# Design review: a minibinder against Agrococcus single-stranded DNA-binding protein

Target, single-stranded DNA-binding protein from Agrococcus: MNDIITVVGNAATQPEAIQTSTNKSLTRLRVASPKRRFNPERNQWEEVSTNWFTVRAWGKLAEHVKASVQKGQQLIVQGRLKIETNKAENGTTYTNVSIDADTVGVSLQFGTASFQRAATTTAATGESDWARPDDAAEVDRGDPVPVGAEEAPPF

Starting binder: GYNINEMNMSDEEDRFRLADAFELIEILGKTEEDRKIIMKFYGLTKKQYDKKYKRMKKIKKKYNAKSSGVFYYMVDKEPDKLIELYKEILQ

In silico complex, binder last:
């Protein structure tokens, strides 16, 4: 069973992407999620801690994160949470928290964005209007539609 | 890629990049082809790669660590030890 988490945080590093020898993409970045608390004596919000996450993305998501995310942007990250806690030989306890991302979004809290639909990996022509007017008949053959929207994503 | 010789260890972001290199070695360093990709990505010689791998194993054993996550802990809690590790790798 996977523990799913959604976090909002800032890209603290530039996304670093690498392509494996089997042409699978991996992109990683650090995400900082500051925690704030109201201080009633000073009547103001104060930052009291920061949660750090190592965020990993694979495949097409990795390519899109590399192309779209810049250091300093606020992100919404949802994925599978992994926590490692160990006790070192000298008695020190450490904890590392990471997210294998299922999706990543750039937050619009502080800015605007534009969206560009990704091309398919088969190098199909840009628009999908190459289909004949009778494409509905081919859809009626019952071929499963791949996971993910064929055209524009829902907003 | 990112050249290890250009890291500035007084910059916390570059300390995270060093920890990232250890994680890539752990995740991808199981085949000769992926090791070559990592070496090219970071500008590592084979000697430097082997030294990073050996140091990674030593640190993981010292911390009883299951994964390279210990290096991110070092960025946050023991940065001076991570800086010393960087200097050793460049020798």
């Amino acid at each position: 069973m996977n523990d799913i988490i959604t976090v909002v945080g800032n890209a603290a590093t530039q996304p670093e992407a690498i392509q494996t020898s089997t042409n699978k993409s991996l992109t990683r970045l650090r995400v900082a999620s500051p925690k704030r608390r109201f201080n009633p004596e000073r009547n103001q919000w104060e930052e009291v801690s920061t949660n750090w996450f190592t965020v990993r993305a694979w495949g097409k998501l990795a390519e899109h994160v590399k192309a779209s995310v810049q250091k300093g942007q606020q992100l919404i990250v949802q994925g599978r949470l992994k926590i490692e806690t160990n006790k070192a030989e000298n008695g020190t306890t450490y904890t590392n928290v990471s997210i294998d991302a299922d999706t990543v979004g750039v937050s619009l809290q502080f800015g605007t964005a534009s969206f560009q639909r990704a091309a398919t990996t088969t190098a199909a022509t840009g628009e999908s209007d190459w289909a004949r007017p009778d494409d509905a008949a081919e859809v009626d053959r019952g071929d499963p539609v791949p996971v993910g929207a064929e055209e524009a994503p829902p907003f | 890629g990112y050249n290890i010789n250009e890291m500035n260890m007084s910059d916390e972001e570059d300390r995270f990049r060093l920890a990232d290199a250890f994680e890539l070695i752990e995740i991808l360093g199981k085949t000769e082809e992926d090791r070559k990709i990592i070496m090219k990505f970071y500008g590592l010689t084979k000697k430097q790669y082997d030294k990073k791998y050996k140091r990674m194993k030593k640190i993981k054993k010292k911390y009883n660590a299951k994964s390279s996550g210990v290096f991110y802990y070092m960025v946050d809690k023991e940065p001076d030890k991570l800086i010393e590790l960087y200097k050793e790798i460049l020798q």

All structures and binding effects described here are computed, not measured.

## The Tyr94 and Ile18 patches

Against the starting binder, which is the first reference, A65P is predicted to make a far poorer binder. Ala65 sits in a binder loop and rests on target Tyr94. With proline there, no reliable bound structure emerges. Proline restricts the backbone and removes its amide hydrogen, so it may distort the loop.

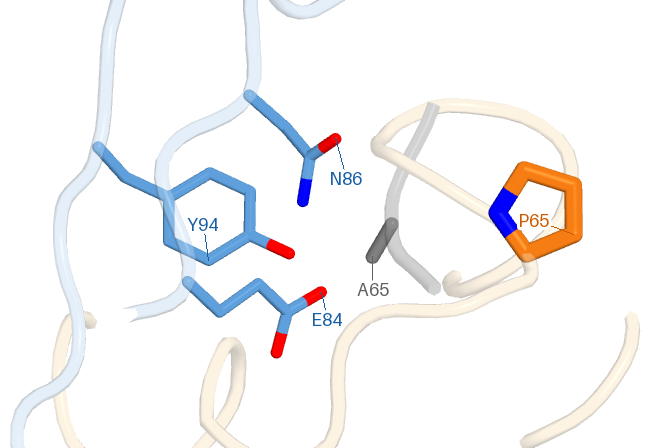
A65P laid onto the reference pose, with the old side chain gray, the new one orange, and target Glu84, Asn86 and Tyr94 blue. These views use one predicted model apiece and draw its polar contacts as dashes; a bond that most other predictions lack is treated as absent in the text.

The predicted affinity with F41I falls far below that of the reference. Phe41, on binder helix 2, lies against target Ile18, and the new design cannot be placed with confidence. Isoleucine is still hydrophobic, but its shorter, branched side chain probably cannot fill the ring's space.

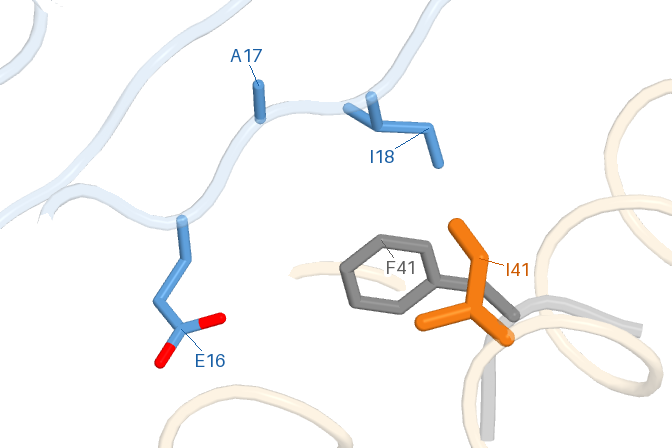
F41I beside target Glu16, Ala17 and Ile18.

The design with R17A and Y63L is expected to grip the target far less tightly. In the reference, Arg17 on binder helix 1 forms a salt bridge with target Glu16, and Tyr63 on helix 3 touches target Ala88 and Tyr94. With both the charge and the ring gone, the binding mode is uncertain, and either loss could be responsible.

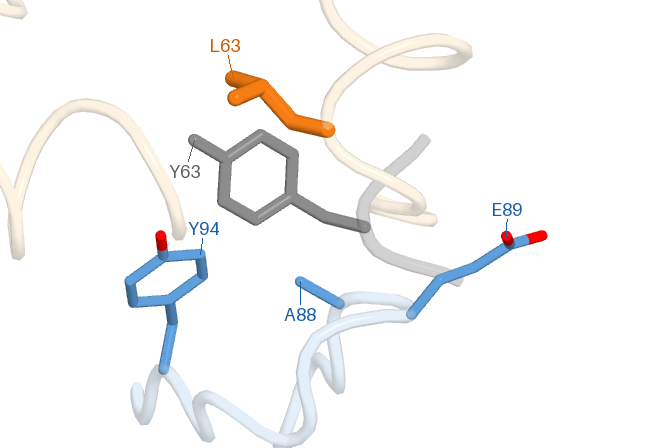
Y63L beside target Ala88, Glu89 and Tyr94.

## Helix 1 and the arginine face

I27T is predicted to leave the binder poorer than the reference. Binder Ile27 leans on target Trp58, while the threonine design finds no dependable placement. A smaller, more polar side chain is probably a worse partner for the indole ring.

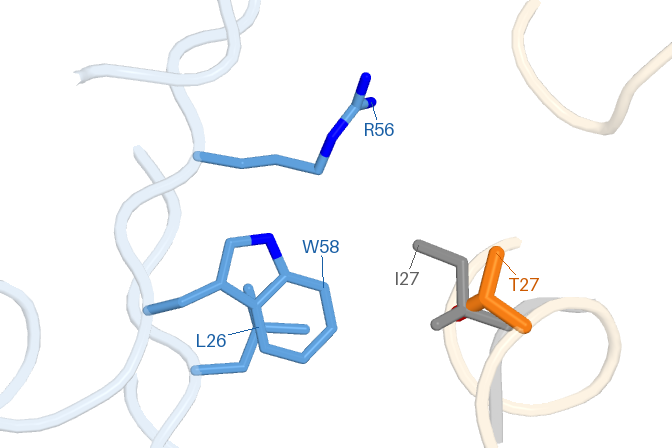
I27T beside target Leu26, Arg56 and Trp58.

The computed affinity with F16K trails that of the reference by a wide margin. Binder Phe16 covers target Thr13, Arg30 and Trp52, and the lysine design yields no trustworthy complex. A positive charge next to target Arg30 is a plausible cause, perhaps compounded by lost packing.

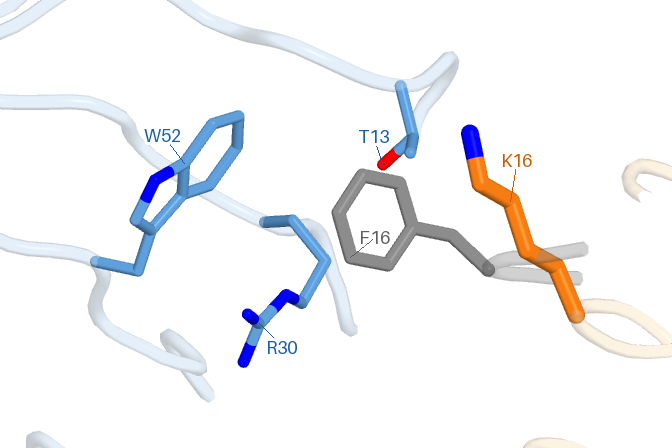
F16K beside target Thr13, Arg30 and Trp52.

With D20N and Y73W, the binder is predicted to grip more tightly, and this design becomes the reference. Binder Asp20 forms a salt bridge with target Arg28 but sits close to the like charge of target Glu16. Neutral Asn20 gives up the bridge, keeps the backbone hydrogen bond to Arg28 and fits against both residues, which may relieve repulsion. On binder helix 4, Trp73 keeps the contact with target Tyr94 and also reaches Thr95. The gain cannot be assigned to either swap alone.

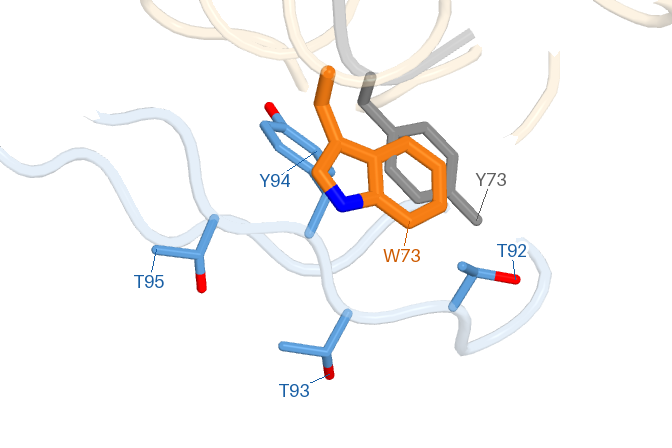
Y73W beside target Thr92, Thr93, Tyr94 and Thr95.

Against this new reference, N20I with W73M is predicted to make a much poorer binder. No convincing bound arrangement remains. Isoleucine puts a nonpolar group where Asn20 meets target Glu16 and Arg28, and methionine removes the ring lying on target Tyr94 and Thr95. Either could be costly.

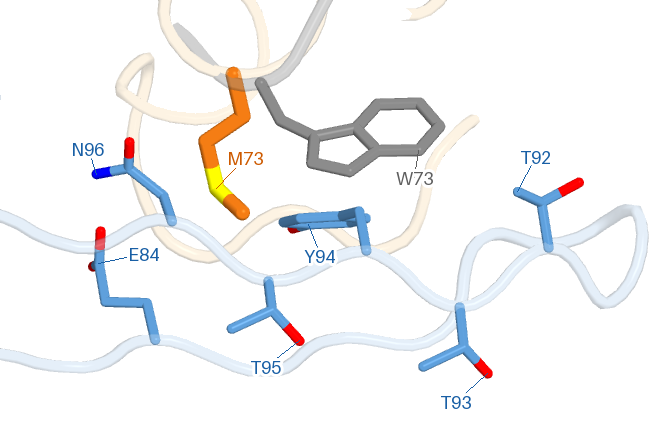
W73M laid onto the reference pose, near target Glu84, Tyr94, Thr95 and Asn96.

The modelled affinity with F16I and L28E is far below that of the reference. Binder Ile16 still touches target Thr13 and Arg30 but lacks the phenylalanine's reach to Arg28 and Leu29. Binder Glu28 keeps the leucine's contact with target Thr20 and adds a hydrogen bond. Poor fit of the branched isoleucine or the cost of partly burying a charge may outweigh that bond.

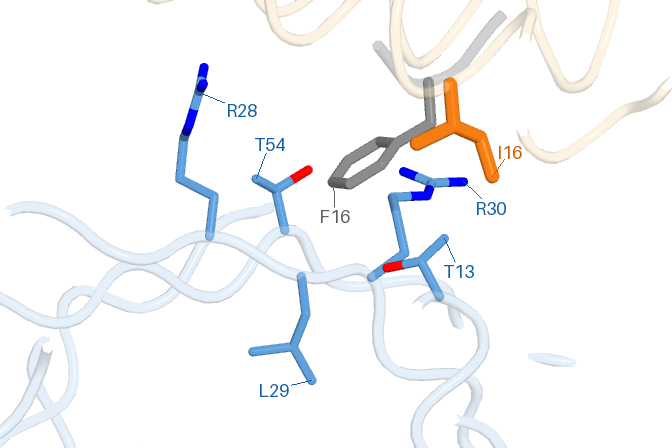
F16I beside target Thr13, Arg28, Leu29 and Arg30.

## Helix 4 and the preceding loop

The S68A form is expected to hold the target more tightly, and it becomes the reference. Neither serine nor alanine at this helix 4 position makes a lasting target contact. Alanine favors helices, so the benefit may come through the binder's own structure. Elsewhere, binder Phe41 gains contact with target Ala17, and binder Tyr42 replaces Tyr2 in hydrogen bonding to target Glu16.

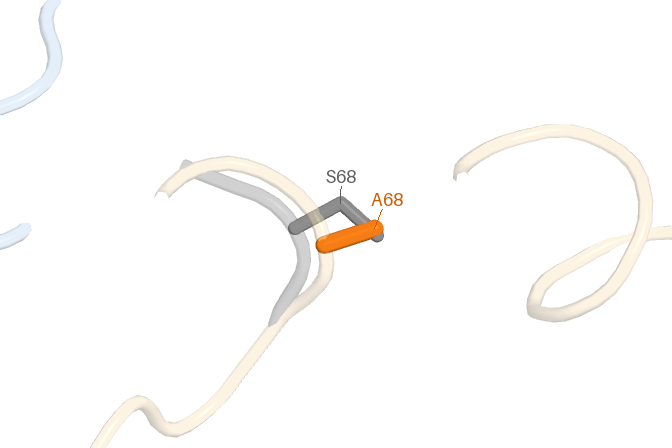
S68A, with no target residue near enough to draw.

V70M is predicted to leave the binder far poorer than the reference. Binder residue 70 touches target Tyr94 either way, but binder Ala65 loses its contact with that ring, and helix 2 loses some packing on target Glu16 and Ala17. Although helix 4 gains contacts, the longer methionine may push the binder out of its better seating.

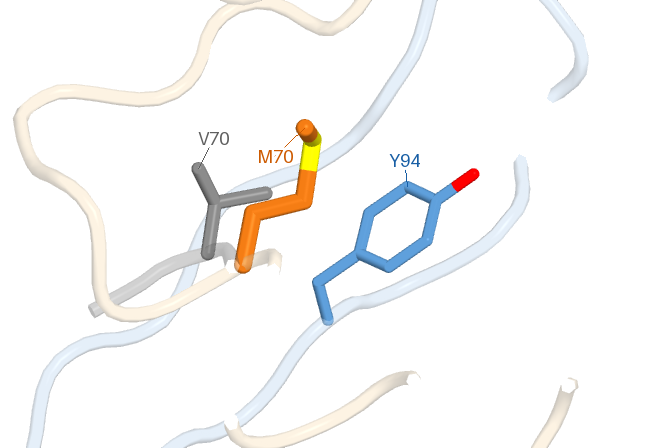
V70M beside target Tyr94.

The affinity computed for F16I, R17K and S67P together falls well short of the reference. Binder Ile16 retains only target Thr13, Lys17 merely grazes target Glu16 where arginine forms a salt bridge, and Pro67 loses the serine's hydrogen bonds to target Glu84. Helix 1 and the loop both lose contacts, so no single cause stands out.

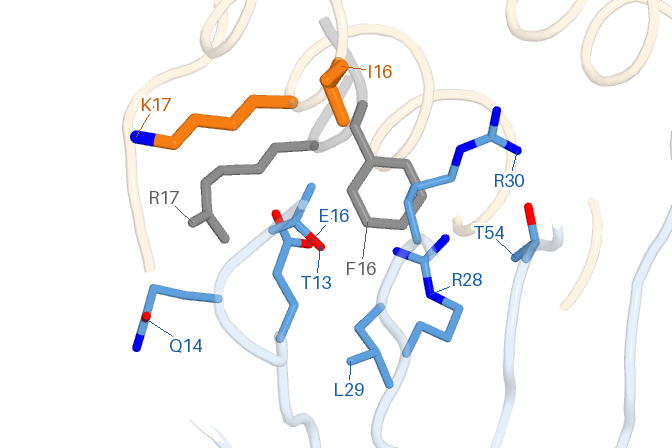
F16I and R17K near target Thr13, Glu16, Arg28 and Arg30.

## Around Arg30 and Tyr94

The F16Y form is predicted to grip about as tightly as the reference, and is not kept. Binder Tyr16 stays on target Thr13 and Arg30 while losing Arg28, Leu29 and Thr54, which suggests that those extra contacts are dispensable.

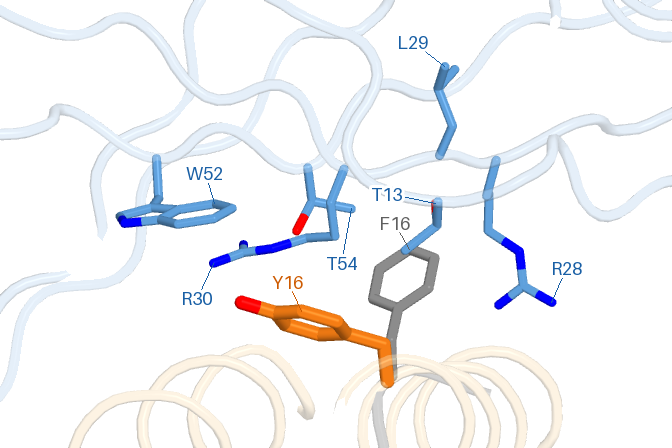
F16Y near target Thr13, Arg28, Arg30 and Trp52.

K57E with W73Y leaves predicted binding essentially unchanged, so the reference stands. Binder position 57, on helix 3, has no persistent target contact with either charge. Tyr73 keeps target Tyr94 and gives up Thr95, so the larger ring seems to add little, unless the two swaps offset each other.

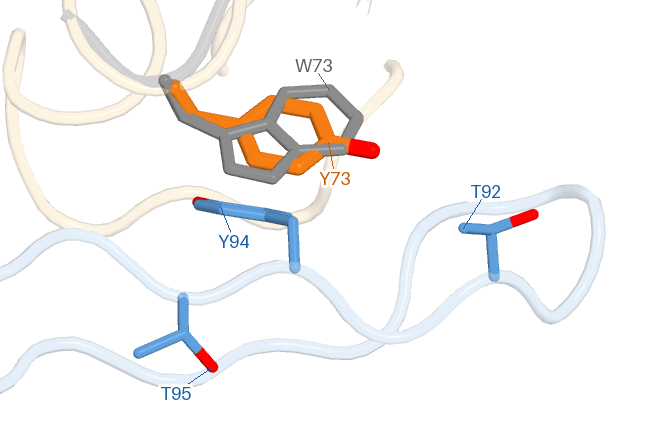
W73Y beside target Thr92, Tyr94 and Thr95.

The expected affinity with D34K, N64R and D76E lags far behind that of the reference. Before the swaps, binder Asp34 hydrogen bonds to target Ser21, Asn64 bonds to the backbone of target Lys87, and Asp76 pairs with target Arg30. Afterwards the complex cannot be modelled reliably. All three replacements are longer and may spoil these closely spaced polar contacts, but their separate effects are unknown.

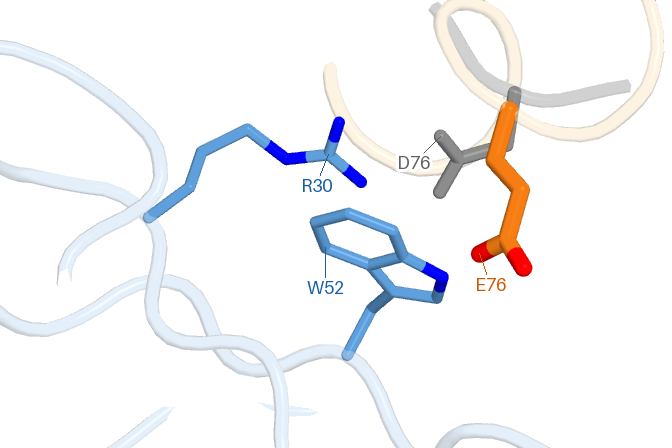
D76E laid onto the reference pose, beside target Arg30 and Trp52.

The design with F16N, R55L and W73Y is predicted to grip more tightly, and all three swaps carry forward. Binder Asn16 covers less surface than phenylalanine, but stays on target Thr13 and Arg30 and hydrogen bonds to the latter. A neutral amide plausibly suits that arginine. Binder position 55 stays clear of the target, Tyr73 again touches only target Tyr94, and binder Tyr72 gains contact with Arg30. The credit belongs to the combination.

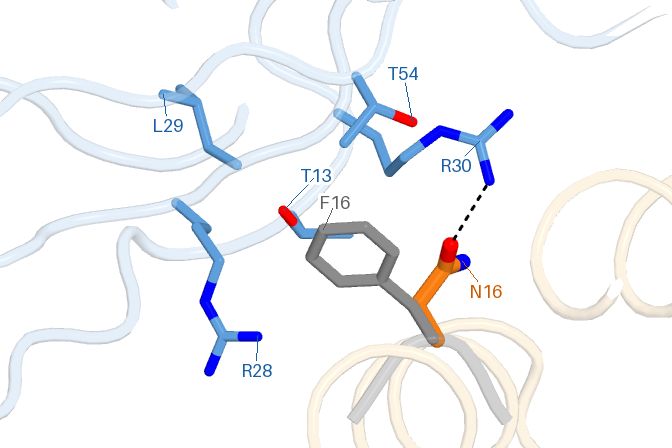
F16N beside target Thr13, Arg28 and Arg30.

## Helix 3 and the far end of helix 1

K52V with I59E is predicted to make a better binder, which becomes the reference. Neither helix 3 position holds a target contact before or after, and binder Asn16 loses its hydrogen bond to target Arg30. The contacts do not explain this gain.

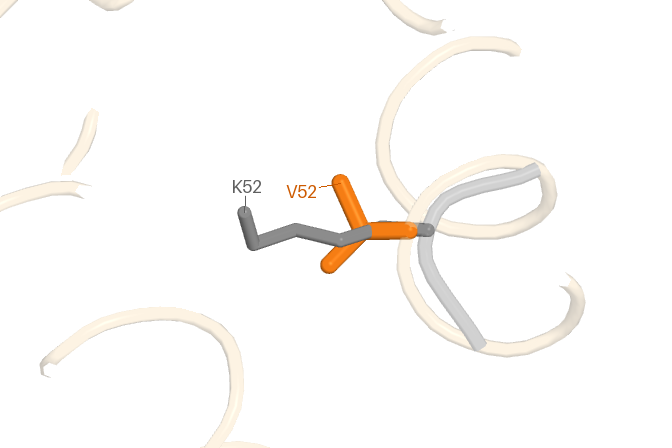
K52V, with no target residue near enough to draw.

The computed affinity with L28A roughly equals that of the reference, and Leu28 stays. Binder Ala28 still touches target Thr20, with small gains and losses elsewhere, so leucine's bulk appears unnecessary.

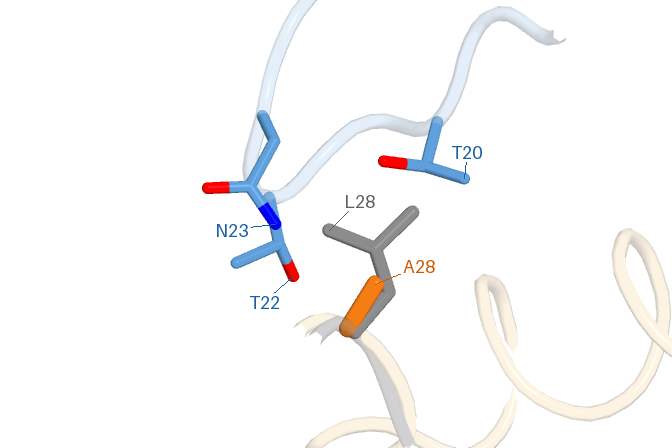
L28A beside target Thr20, Thr22 and Asn23.

With E23S and Y63F, the binder is expected to grip far less tightly. Binder Glu23 forms salt bridges with target Arg28 and Arg56, whereas serine hardly reaches Arg28. Binder Phe63 preserves the tyrosine's contacts with target Ala88 and Tyr94. The lost charge is therefore the likelier cause, though neither swap is tested alone.

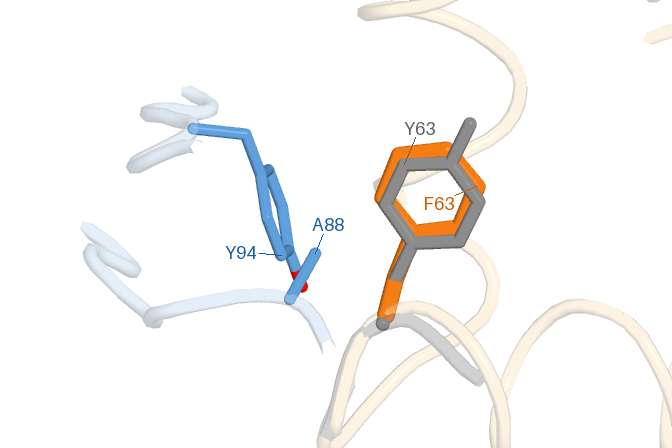
Y63F beside target Ala88 and Tyr94.

## The interface as a whole

The best design carries F16N, D20N, K52V, R55L, I59E and S68A, with position 73 back at tyrosine. It is predicted to bind far better than the start, and its interface is modelled with confidence.

Final binder: GYNINEMNMSDEEDRNRLANAFELIEILGKTEEDRKIIMKFYGLTKKQYDKVYKLMKKEKKKYNAKSAGVFYYMVDKEPDKLIELYKEILQ

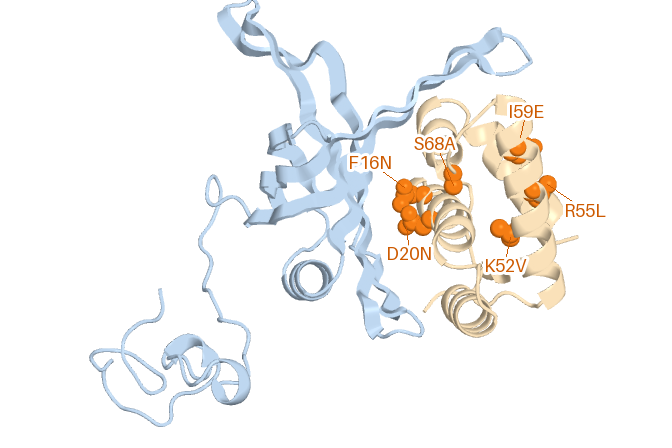
The final complex, with the target pale blue, the binder pale orange and side chains changed from the start as orange spheres.

Along the target's arginines, the predictions favor acidic and neutral polar binder side chains: Glu23 toward target Arg28 and Arg56, Asp76 toward target Arg30, and Asn20 where target Glu16 lies beside Arg28. Binder position 16 accepts phenylalanine, tyrosine or asparagine. Binder Asp34, Asn64 and Ser67 supply hydrogen bonds at the edges. Much of this evidence comes from combined swaps.

On the nonpolar patches, they favor binder Phe41 on target Ile18, Ile27 on target Trp58, and compact Ala65 and Val70 with aromatic residues at 63 and 73 around target Tyr94. Binder positions outside the interface can also help, as Ala68 does.

The predictions argue against lysine at binder position 16, threonine at 27, isoleucine at 41, proline at 65 and methionine at 70. With less certainty, they also disfavor isoleucine at 16 or 20, proline at 67 and loss of the acid at 23.